The starting design is a 68-residue minibinder set against an OmpA-like domain-containing protein from a Bacteroidales bacterium.

Target sequence: MDILTSNPNISIELSAHTDFVGNNQSNKVLSERRAQAVVDYLVSKGIARARLTSVGYGEEKPFVVDAVAAKKYPFLKENDILTEEFVSKLTPEQQEQANQINRRTEFRVLTTTYQ

Starting binder: SSPSFTLRLYINWPKDADDDDEDFLSVFHRIFEILESSDSVDEFIEKLKRLLAELSGKNITVSVIPFN

The predicted pose of the binder on its target:
């Protein structure tokens, strides 16, 4: 690792999300544990904890379909939102695919400048 | 202050993965290393595409959404 080339302005927000299987509170707790597991792993690899924020949203922030997902999954259109209502109208196979999409960790890169 | 750029990546959590599955967790570390070694969004995306090619066939989906 070349610490002289590190980018000290980069902060990372890690958010974990679940599908709608189970209750909201259990999914919140699960997602918080998963986000923390990623943070703990990164810290164990030498990344400063101060650069990392973790949050679990449970099922509260469903996936918004982008162009990549729309190409991979023909039953989805760009900007569809994979809410519980949307997913409930899908076939059982499509529901499992949508649930897999909603079970995700987001890795948001934030760069702050003081110029 | 506002960030110079913002990226979002979506990495799917495998349905049956243990919270401490090192093979899955190491992907996050690989991504962080690519972030630290890159001097631009374009360089990051290029290096990320190479990582994704290595992970072909795994149950991992990555989407990048830059803010301009």
């Amino acid at each position: 690792m070349d610490i002289l080339t590190s980018n000290p302005n980069i902060s990372i927000e890690l958010s974990a999300h679940t599908d709608f299987v189970g209750n909201n509170q259990s999914n919140k707790v699960l997602s918080e544990r998963r986000a923390q597991a990623v943070v703990d792993y990164l810290v164990s690899k030498g990344i400063a904890r101060a650069r990392l924020t973790s949050v679990g949203y449970g099922e509260e922030k469903p996936f918004v379909v982008d162009a990549v997902a729309a190409k991979k999954y023909p039953f989805l259109k760009e900007n569809d939102i994979l809410t519980e209502e949307f997913v409930s109208k899908l076939t059982p196979e499509q529901q499992e695919q949508a649930n897999q999409i909603n079970r995700r960790t987001e890795f948001r890169v934030l760069t702050t400048t003081y110029q | 202050s506002s960030p110079s750029f913002t990226l979002r990546l979506y990495i799917n959590w495998p349905k049956d993965a243990d919270d401490d599955d090192e093979d899955f967790l190491s992907v996050f570390h690989r991504i962080f290393e690519i972030l630290e070694s890159s001097d631009s969004v374009d360089e990051f995306i290029e290096k990320l595409k190479r990582l994704l090619a290595e992970l072909s066939g795994k149950n991992i989906t990555v989407s990048v959404i830059p803010f301009n």

All structures and outcomes here are computed predictions, and none has been measured.

The binder's first strand runs along a target strand, with binder L7, L9 and I11 making backbone hydrogen bonds to target V109, F107 and T105. Binder N12 and W13 continue the connection to target Q100, I101 and R103. The binder's first helix lays L25, F28, H29, I31, F32 and L35 across a largely hydrophobic surface that includes target V38, Y41, L42, I47 and F107. Each round makes swaps in the best binder so far, called the parent.

## Round 1: positions 9 and 32

With L9->K/F32->V, computed binding goes down. Binder K9 keeps the backbone bond to target F107 but puts a charge beside its ring. Binder V32 still reaches target I12 and I47 and adds L42, while losing R51 and F107. Either swap could weaken the hydrophobic cover around target F107, and both are dropped.

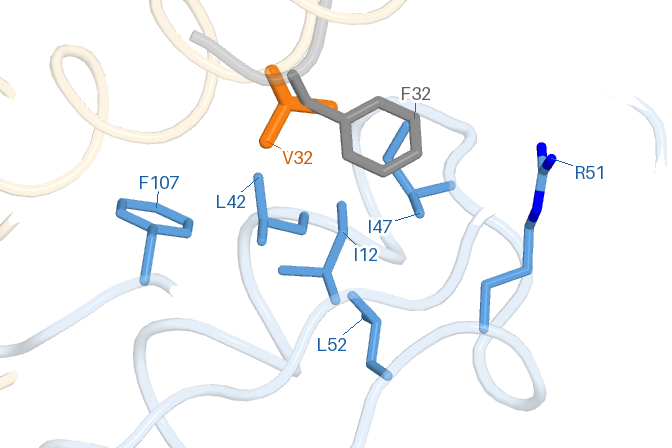
Binder F32->V among target I12, L42, I47 and F107, with the old side chain gray, the new one orange and target residues blue. Each close-up shows one of several predicted models, with close polar atoms joined by dashes; the text counts only contacts that most of the models share.

## Round 2: positions 28 and 65

F28->K/I65->N is predicted to be strongly deleterious, and the parent stays. Binder F28 rests against target V38 and T105, whereas I65 only grazes target D66. The variant cannot be placed reliably, so its contacts are unknown. The cost of burying a lysine is a plausible cause.

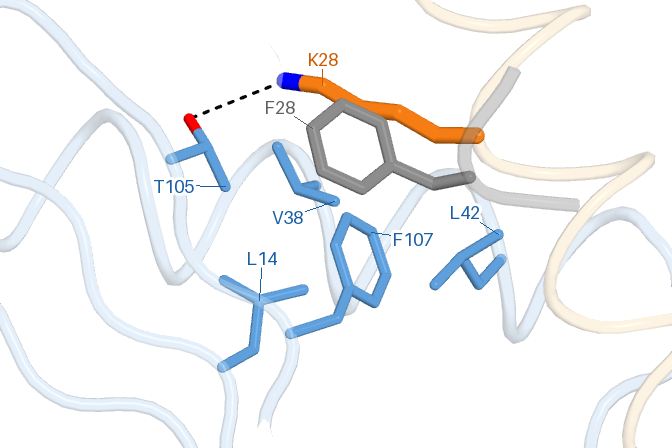
Binder F28->K near target V38, L42, T105 and F107.

## Round 3: positions 6 and 29

Computed binding goes up with T6->R/H29->Y, which becomes the parent. Binder Y29 retains the histidine's contacts with target L42 and K45 and adds Y41 and I47. Binder R6 gives up target L110 and only brushes V109 and T111. The larger ring, covering more nonpolar surface, seems the likelier contributor, though the swaps are not tested separately.

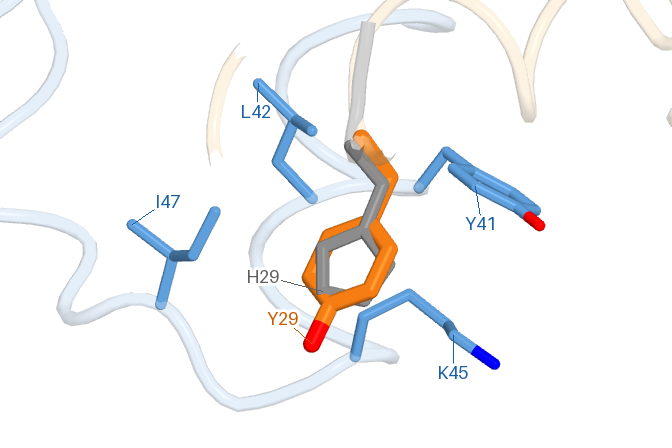
Binder H29->Y with target Y41, L42, K45 and I47.

## Round 4: positions 15 and 22

K15->R/E22->F lowers computed binding and is discarded. Binder K15 lies against target R103 in the parent. R15 forms a salt bridge with target E96, but its charge sits close to that same arginine, and repulsion may offset the gain. Binder F22 meets target Y41 as the glutamate does, finding no new partner.

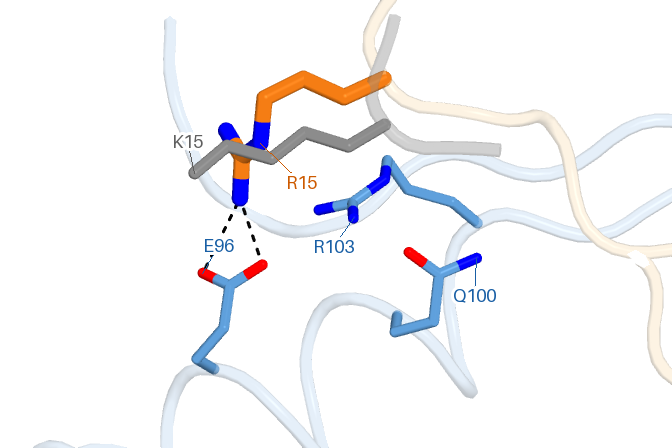
Binder K15->R beside target E96, Q100 and R103.

## Round 5: positions 5 and 28

Computed binding falls sharply with F5->Y/F28->R, so the parent stands. Binder F5 only skims the target, while F28 nestles among target V38, T105 and F107. No dependable pose emerges for the variant. Both variants with a positive charge at position 28 behave this way, suggesting that the site needs a hydrophobic side chain.

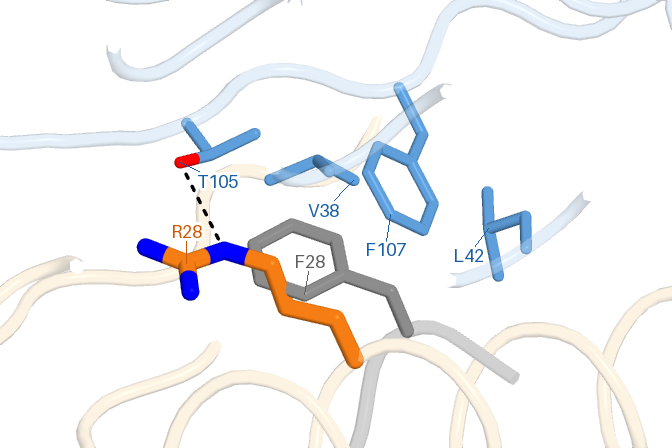
Binder F28->R near target V38, L42, T105 and F107.

## Round 6: positions 11, 14 and 67

I11->T/P14->F/F67->Q is predicted to be deleterious and is not kept. Binder T11 loses the isoleucine's backbone bond to target T105 and its contact with F107. Nearby, binder N12 and W13 lose hydrogen bonds to target Q100. Positions 14 and 67 have little or no target contact before or after, so a loosened end of the strand pairing may explain the result.

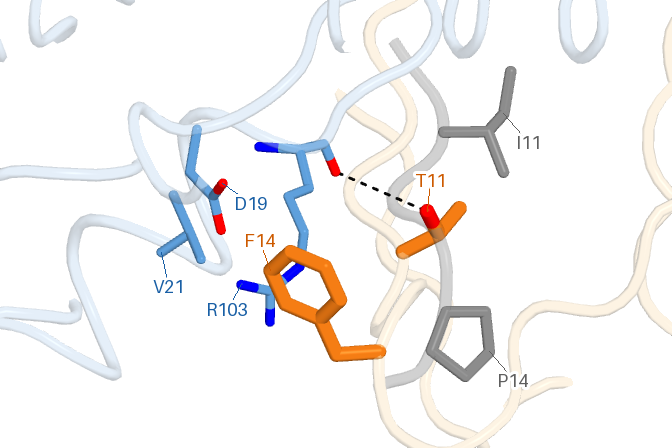
Binder I11->T/P14->F near target D19, V21 and R103, with the old binder overlaid on the new pose.

## Round 7: positions 19, 20 and 26

D19->Q/D20->E/S26->E is predicted to be beneficial, and all three swaps carry forward. Where binder S26 simply touches target Y41, the longer E26 also hydrogen-bonds to it and forms a salt bridge with target K45. Binder E20 newly reaches target A37. These gains apparently outweigh some lost hydrogen bonds from binder N12 and the loss of binder D19's salt bridges to target R33 and R34.

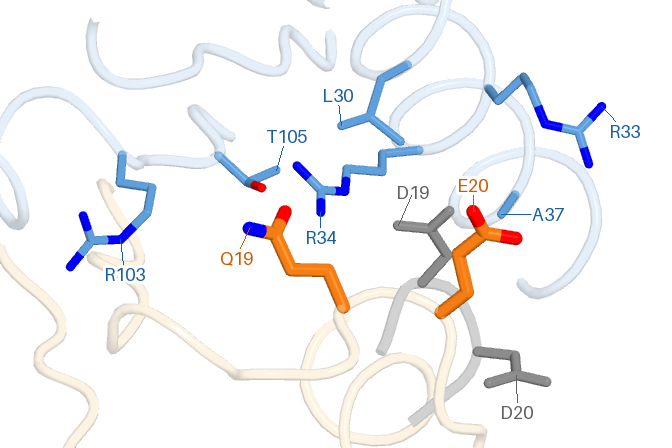
Binder D19->Q/D20->E with target R33, R34 and A37.

## Round 8: positions 9, 10 and 20

L9->A/Y10->W/E20->R sends computed binding far down and is rejected. Binder A9 preserves the backbone bond to target F107 but loses the side-chain packing, and R20 leaves target A37. Binder W10 adds target R104 to the tyrosine's partners, F63 and E106. A gap at position 9 and a positive charge near the target's arginines could both contribute.

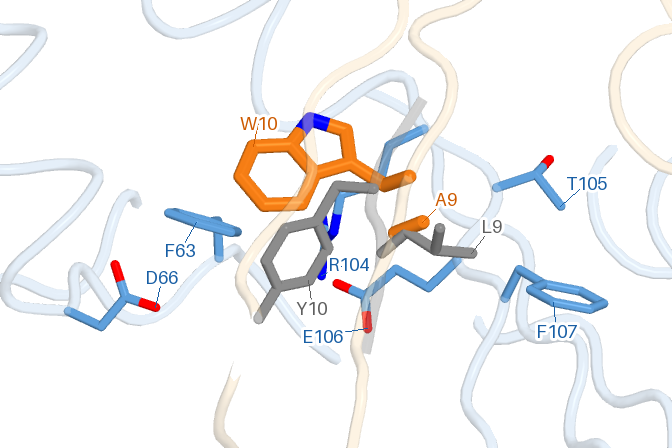
Binder L9->A/Y10->W with target F63, R104, E106 and F107.

## Round 9: positions 29 and 32

A large drop in computed binding follows Y29->Q/F32->V, leaving the parent in place. Binder Q29 holds only target K45, giving up Y41, L42 and I47. Binder V32 trades target I12 for L42 and F107. Removing two aromatic rings probably leaves the helix too little bulk to fill this surface.

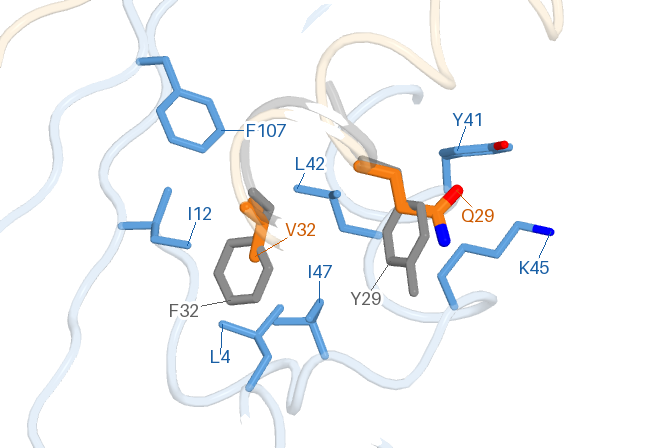
Binder Y29->Q/F32->V among target I12, Y41, L42, K45, I47 and F107.

## Round 10: positions 25, 35 and 65

L25->D/L35->A/I65->V is predicted to be highly deleterious and is set aside. Binder D25 loses target A37 and places a carboxylate against V38 and Y41, where shedding water is likely costly. Binder A35 no longer reaches target I10 and V109, despite a new backbone bond to target Y114, and V65 loses target D66 and V68. Any of the three could share the blame.

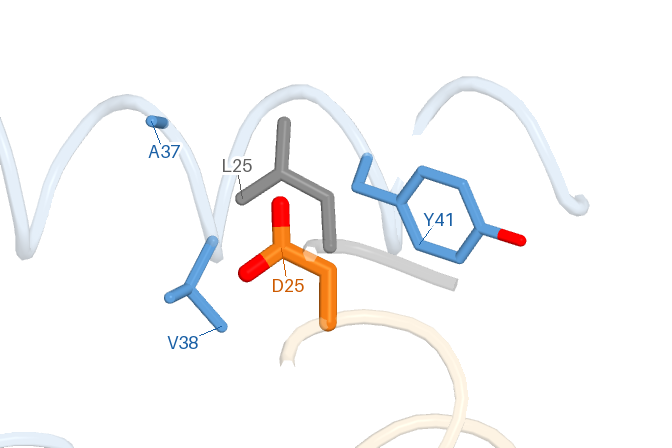
Binder L25->D against target A37, V38 and Y41.

## Round 11: positions 10 and 65

Y10->H/I65->T is predicted to be neutral, so the parent is retained. Binder H10 touches target F63 and E106 as the tyrosine does, suggesting that a smaller polar ring can serve. Binder T65 keeps target V68 but lets go of D66.

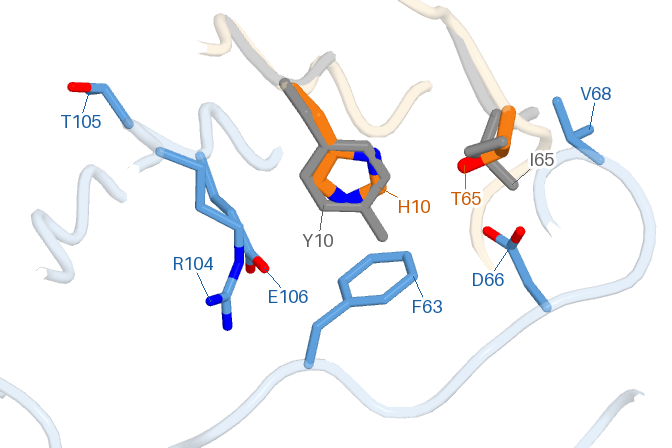
Binder Y10->H/I65->T with target F63, D66, V68 and E106.

## Round 12: positions 5 and 9

F5->L/L9->I raises computed binding and gives the next parent. Binder L5 exchanges a backbone bond to target T111 for contact with R108 and L110. Binder I9 keeps the leucine's backbone bond and packing with target F107. Its beta-branched shape generally favors strands, which may help, though the effect cannot be assigned to one swap.

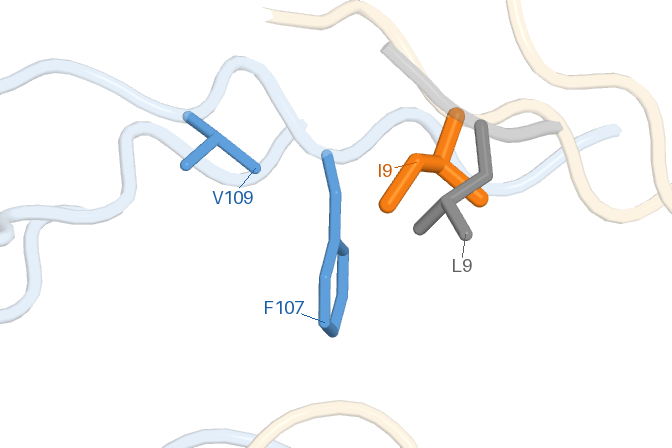
Binder L9->I beside target F107 and V109.

## Round 13: positions 9 and 12

With I9->L/N12->D, computed binding goes down steeply, and neither swap is kept. Binder D12 loses the asparagine's hydrogen bonds to the backbone of target Q100 and I101. The pose shifts, and the strand's bonds to target F107 and V109 disappear. Leucine at position 9 pairs normally in earlier parents, so suspicion falls on aspartate, which lacks asparagine's hydrogen-bond donor.

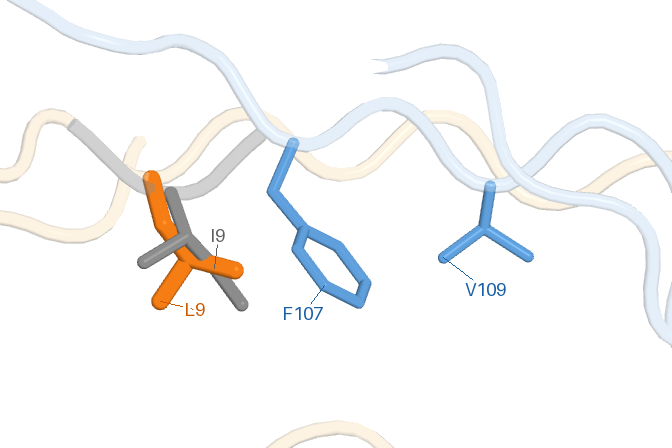
Binder I9->L beside target F107 and V109.

## Round 14: positions 19 and 26

Q19->Y/E26->L is predicted to be strongly deleterious, and the parent remains. Binder Y19 leans on target R34 as the glutamine does, but neighboring E20 loses target R33 and A37. Binder L26 still touches target Y41 yet can form neither the hydrogen bond to it nor the salt bridge to K45. This edge of the interface appears to reward polar partners.

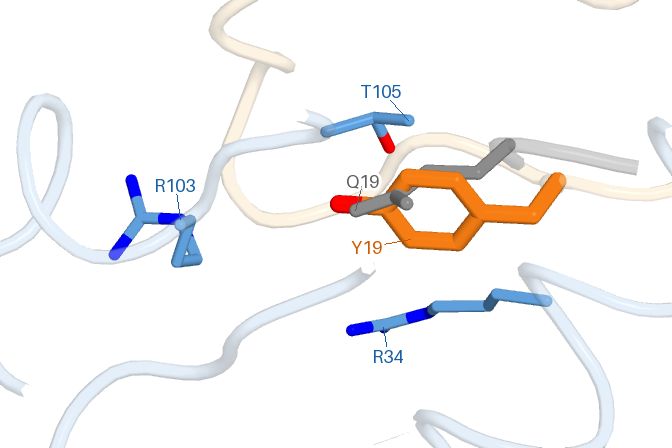
Binder Q19->Y near target R34, R103 and T105.

## Round 15: positions 10 and 14

Computed binding drops markedly with Y10->F/P14->L, which is discarded. Binder F10 keeps target F63 and E106 and adds R104. Binder L14 settles against target Q100, while N12 loses its packing there and W13 loses a backbone bond to target R103. The contacts hardly explain so large a drop; the missing hydroxyl or the loss of proline's rigidity may matter.

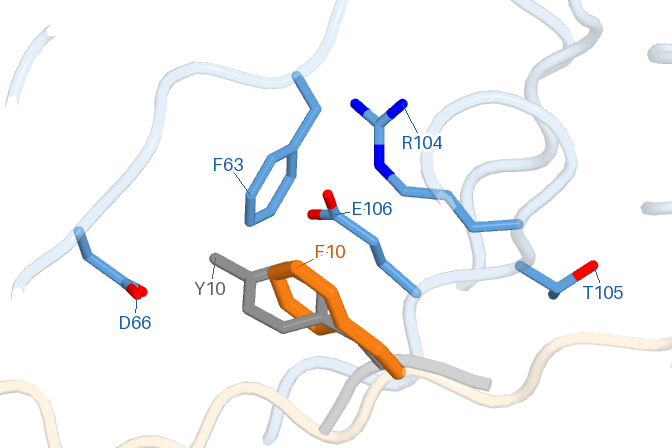
Binder Y10->F with target F63, D66, R104 and E106.

## Round 16: positions 10 and 19

Y10->V/Q19->P brings computed binding down and is not carried forward. Binder V10 touches target R104 and E106 but falls short of F63. Binder P19 stays against target R34, while E20 loses target R33 and A37. Both the missing ring and a reshaped loop are possible causes.

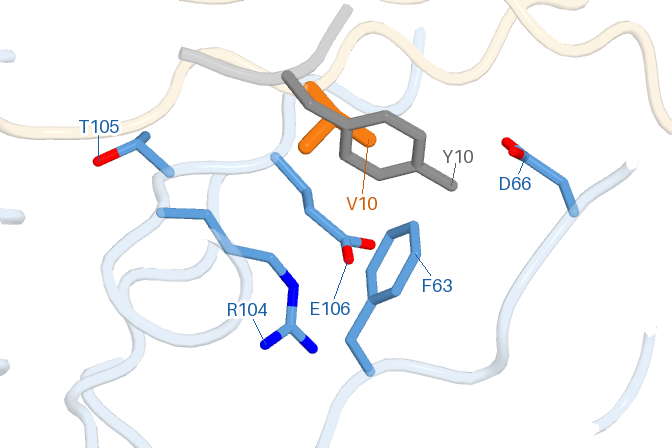
Binder Y10->V with target F63, R104 and E106.

## Round 17: positions 50 and 59

R50->P/N59->G is predicted to be beneficial and becomes the parent. Binder N59 only grazes target Q100, whereas G59 makes a backbone hydrogen bond to it, and binder N12 gains one too. Glycine's flexibility may let the loop fit better. Position 50, in the second helix, has no lasting target contact either way, so the contacts leave proline's role unexplained.

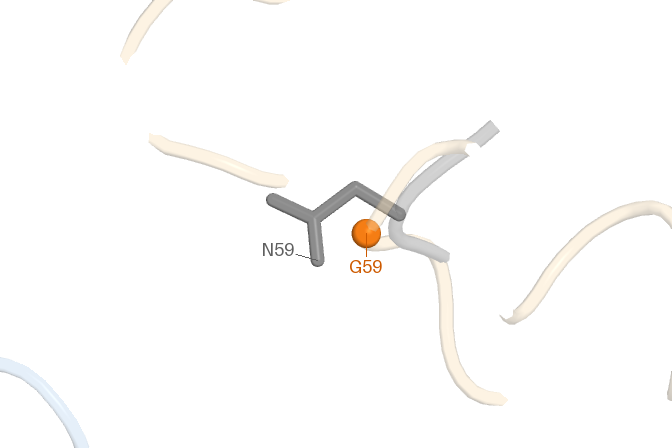
Binder N59->G, with no target residue near enough to be drawn.

## Round 18: positions 3 and 39

Computed binding is essentially unchanged by P3->S/D39->K, and the parent stays. Binder S3 loses the proline's contact with target L110, perhaps balanced by binder S1 and S2 engaging target Y114 and T113. Binder D39 only brushes target D2 and I3, and K39 has no regular partner.

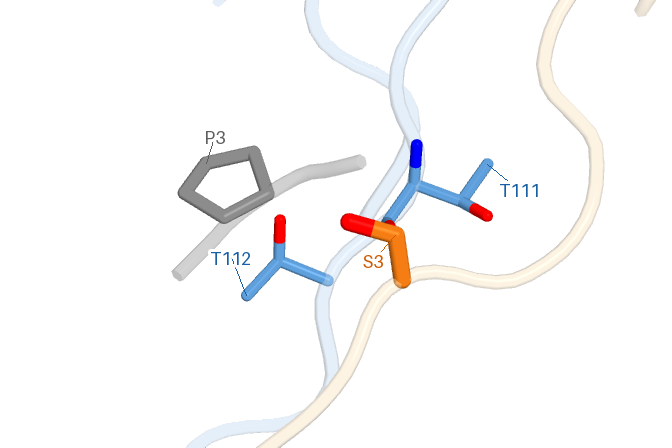
Binder P3->S near target T111 and T112, with the old binder overlaid on the new pose.

## Round 19: positions 25 and 35

L25->A/L35->I is predicted to be deleterious and is dropped. Binder A25 keeps target Y41 but loses A37 and V38, and adjacent E26 loses its salt bridge to target K45. Binder I35 retains target V109 and trades L4 for F107. An underfilled site at position 25 is a reasonable reading, though that swap is not isolated.

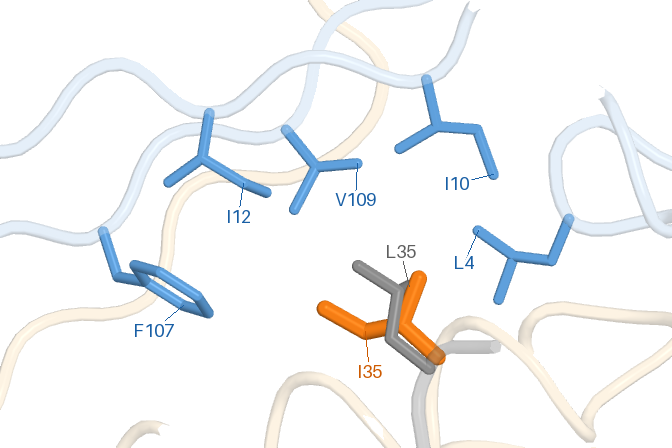
Binder L35->I among target L4, I10, I12, F107 and V109.

## What the predictions favor

The best design comes from round 17, with computed binding far above that of the start. It carries F5->L/T6->R/L9->I/D19->Q/D20->E/S26->E/H29->Y/R50->P/N59->G.

Final binder: SSPSLRLRIYINWPKDADQEDEDFLEVFYRIFEILESSDSVDEFIEKLKPLLAELSGKGITVSVIPFN

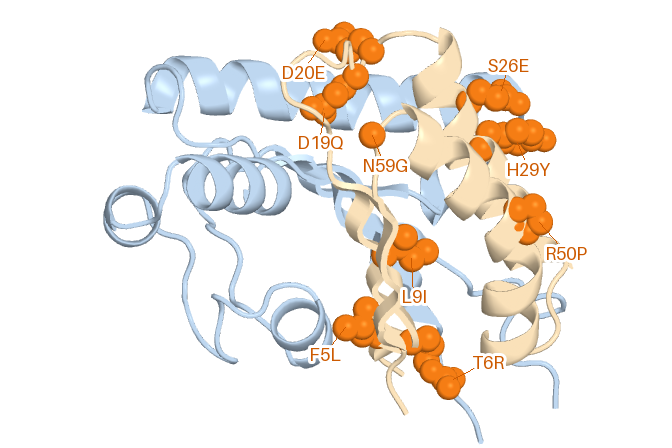
The final complex, with the target pale blue, the binder pale orange and side chains that differ from the start shown as orange spheres.

Because every round combines swaps, preferences at single positions remain inferences. The predictions favor a binder strand paired along target T105 to T111, with isoleucine at binder positions 9 and 11 and a polar ring, tyrosine or histidine, at 10. At the strand's end they favor keeping binder N12, W13 and P14, with G59 offering its backbone to target Q100.

On the binder helix, they favor large hydrophobic side chains, L25, F28, Y29, F32 and L35, over the surface around target V38, L42, I47, F107 and V109. At the rim, they favor glutamates at binder positions 20 and 26, long enough to pair with target R33 and K45. The changes to avoid are charges at binder positions 9, 25 and 28, smaller side chains on the hydrophobic face, loss of the rim glutamates, and swaps that disturb the hydrogen bonds at the strand's end.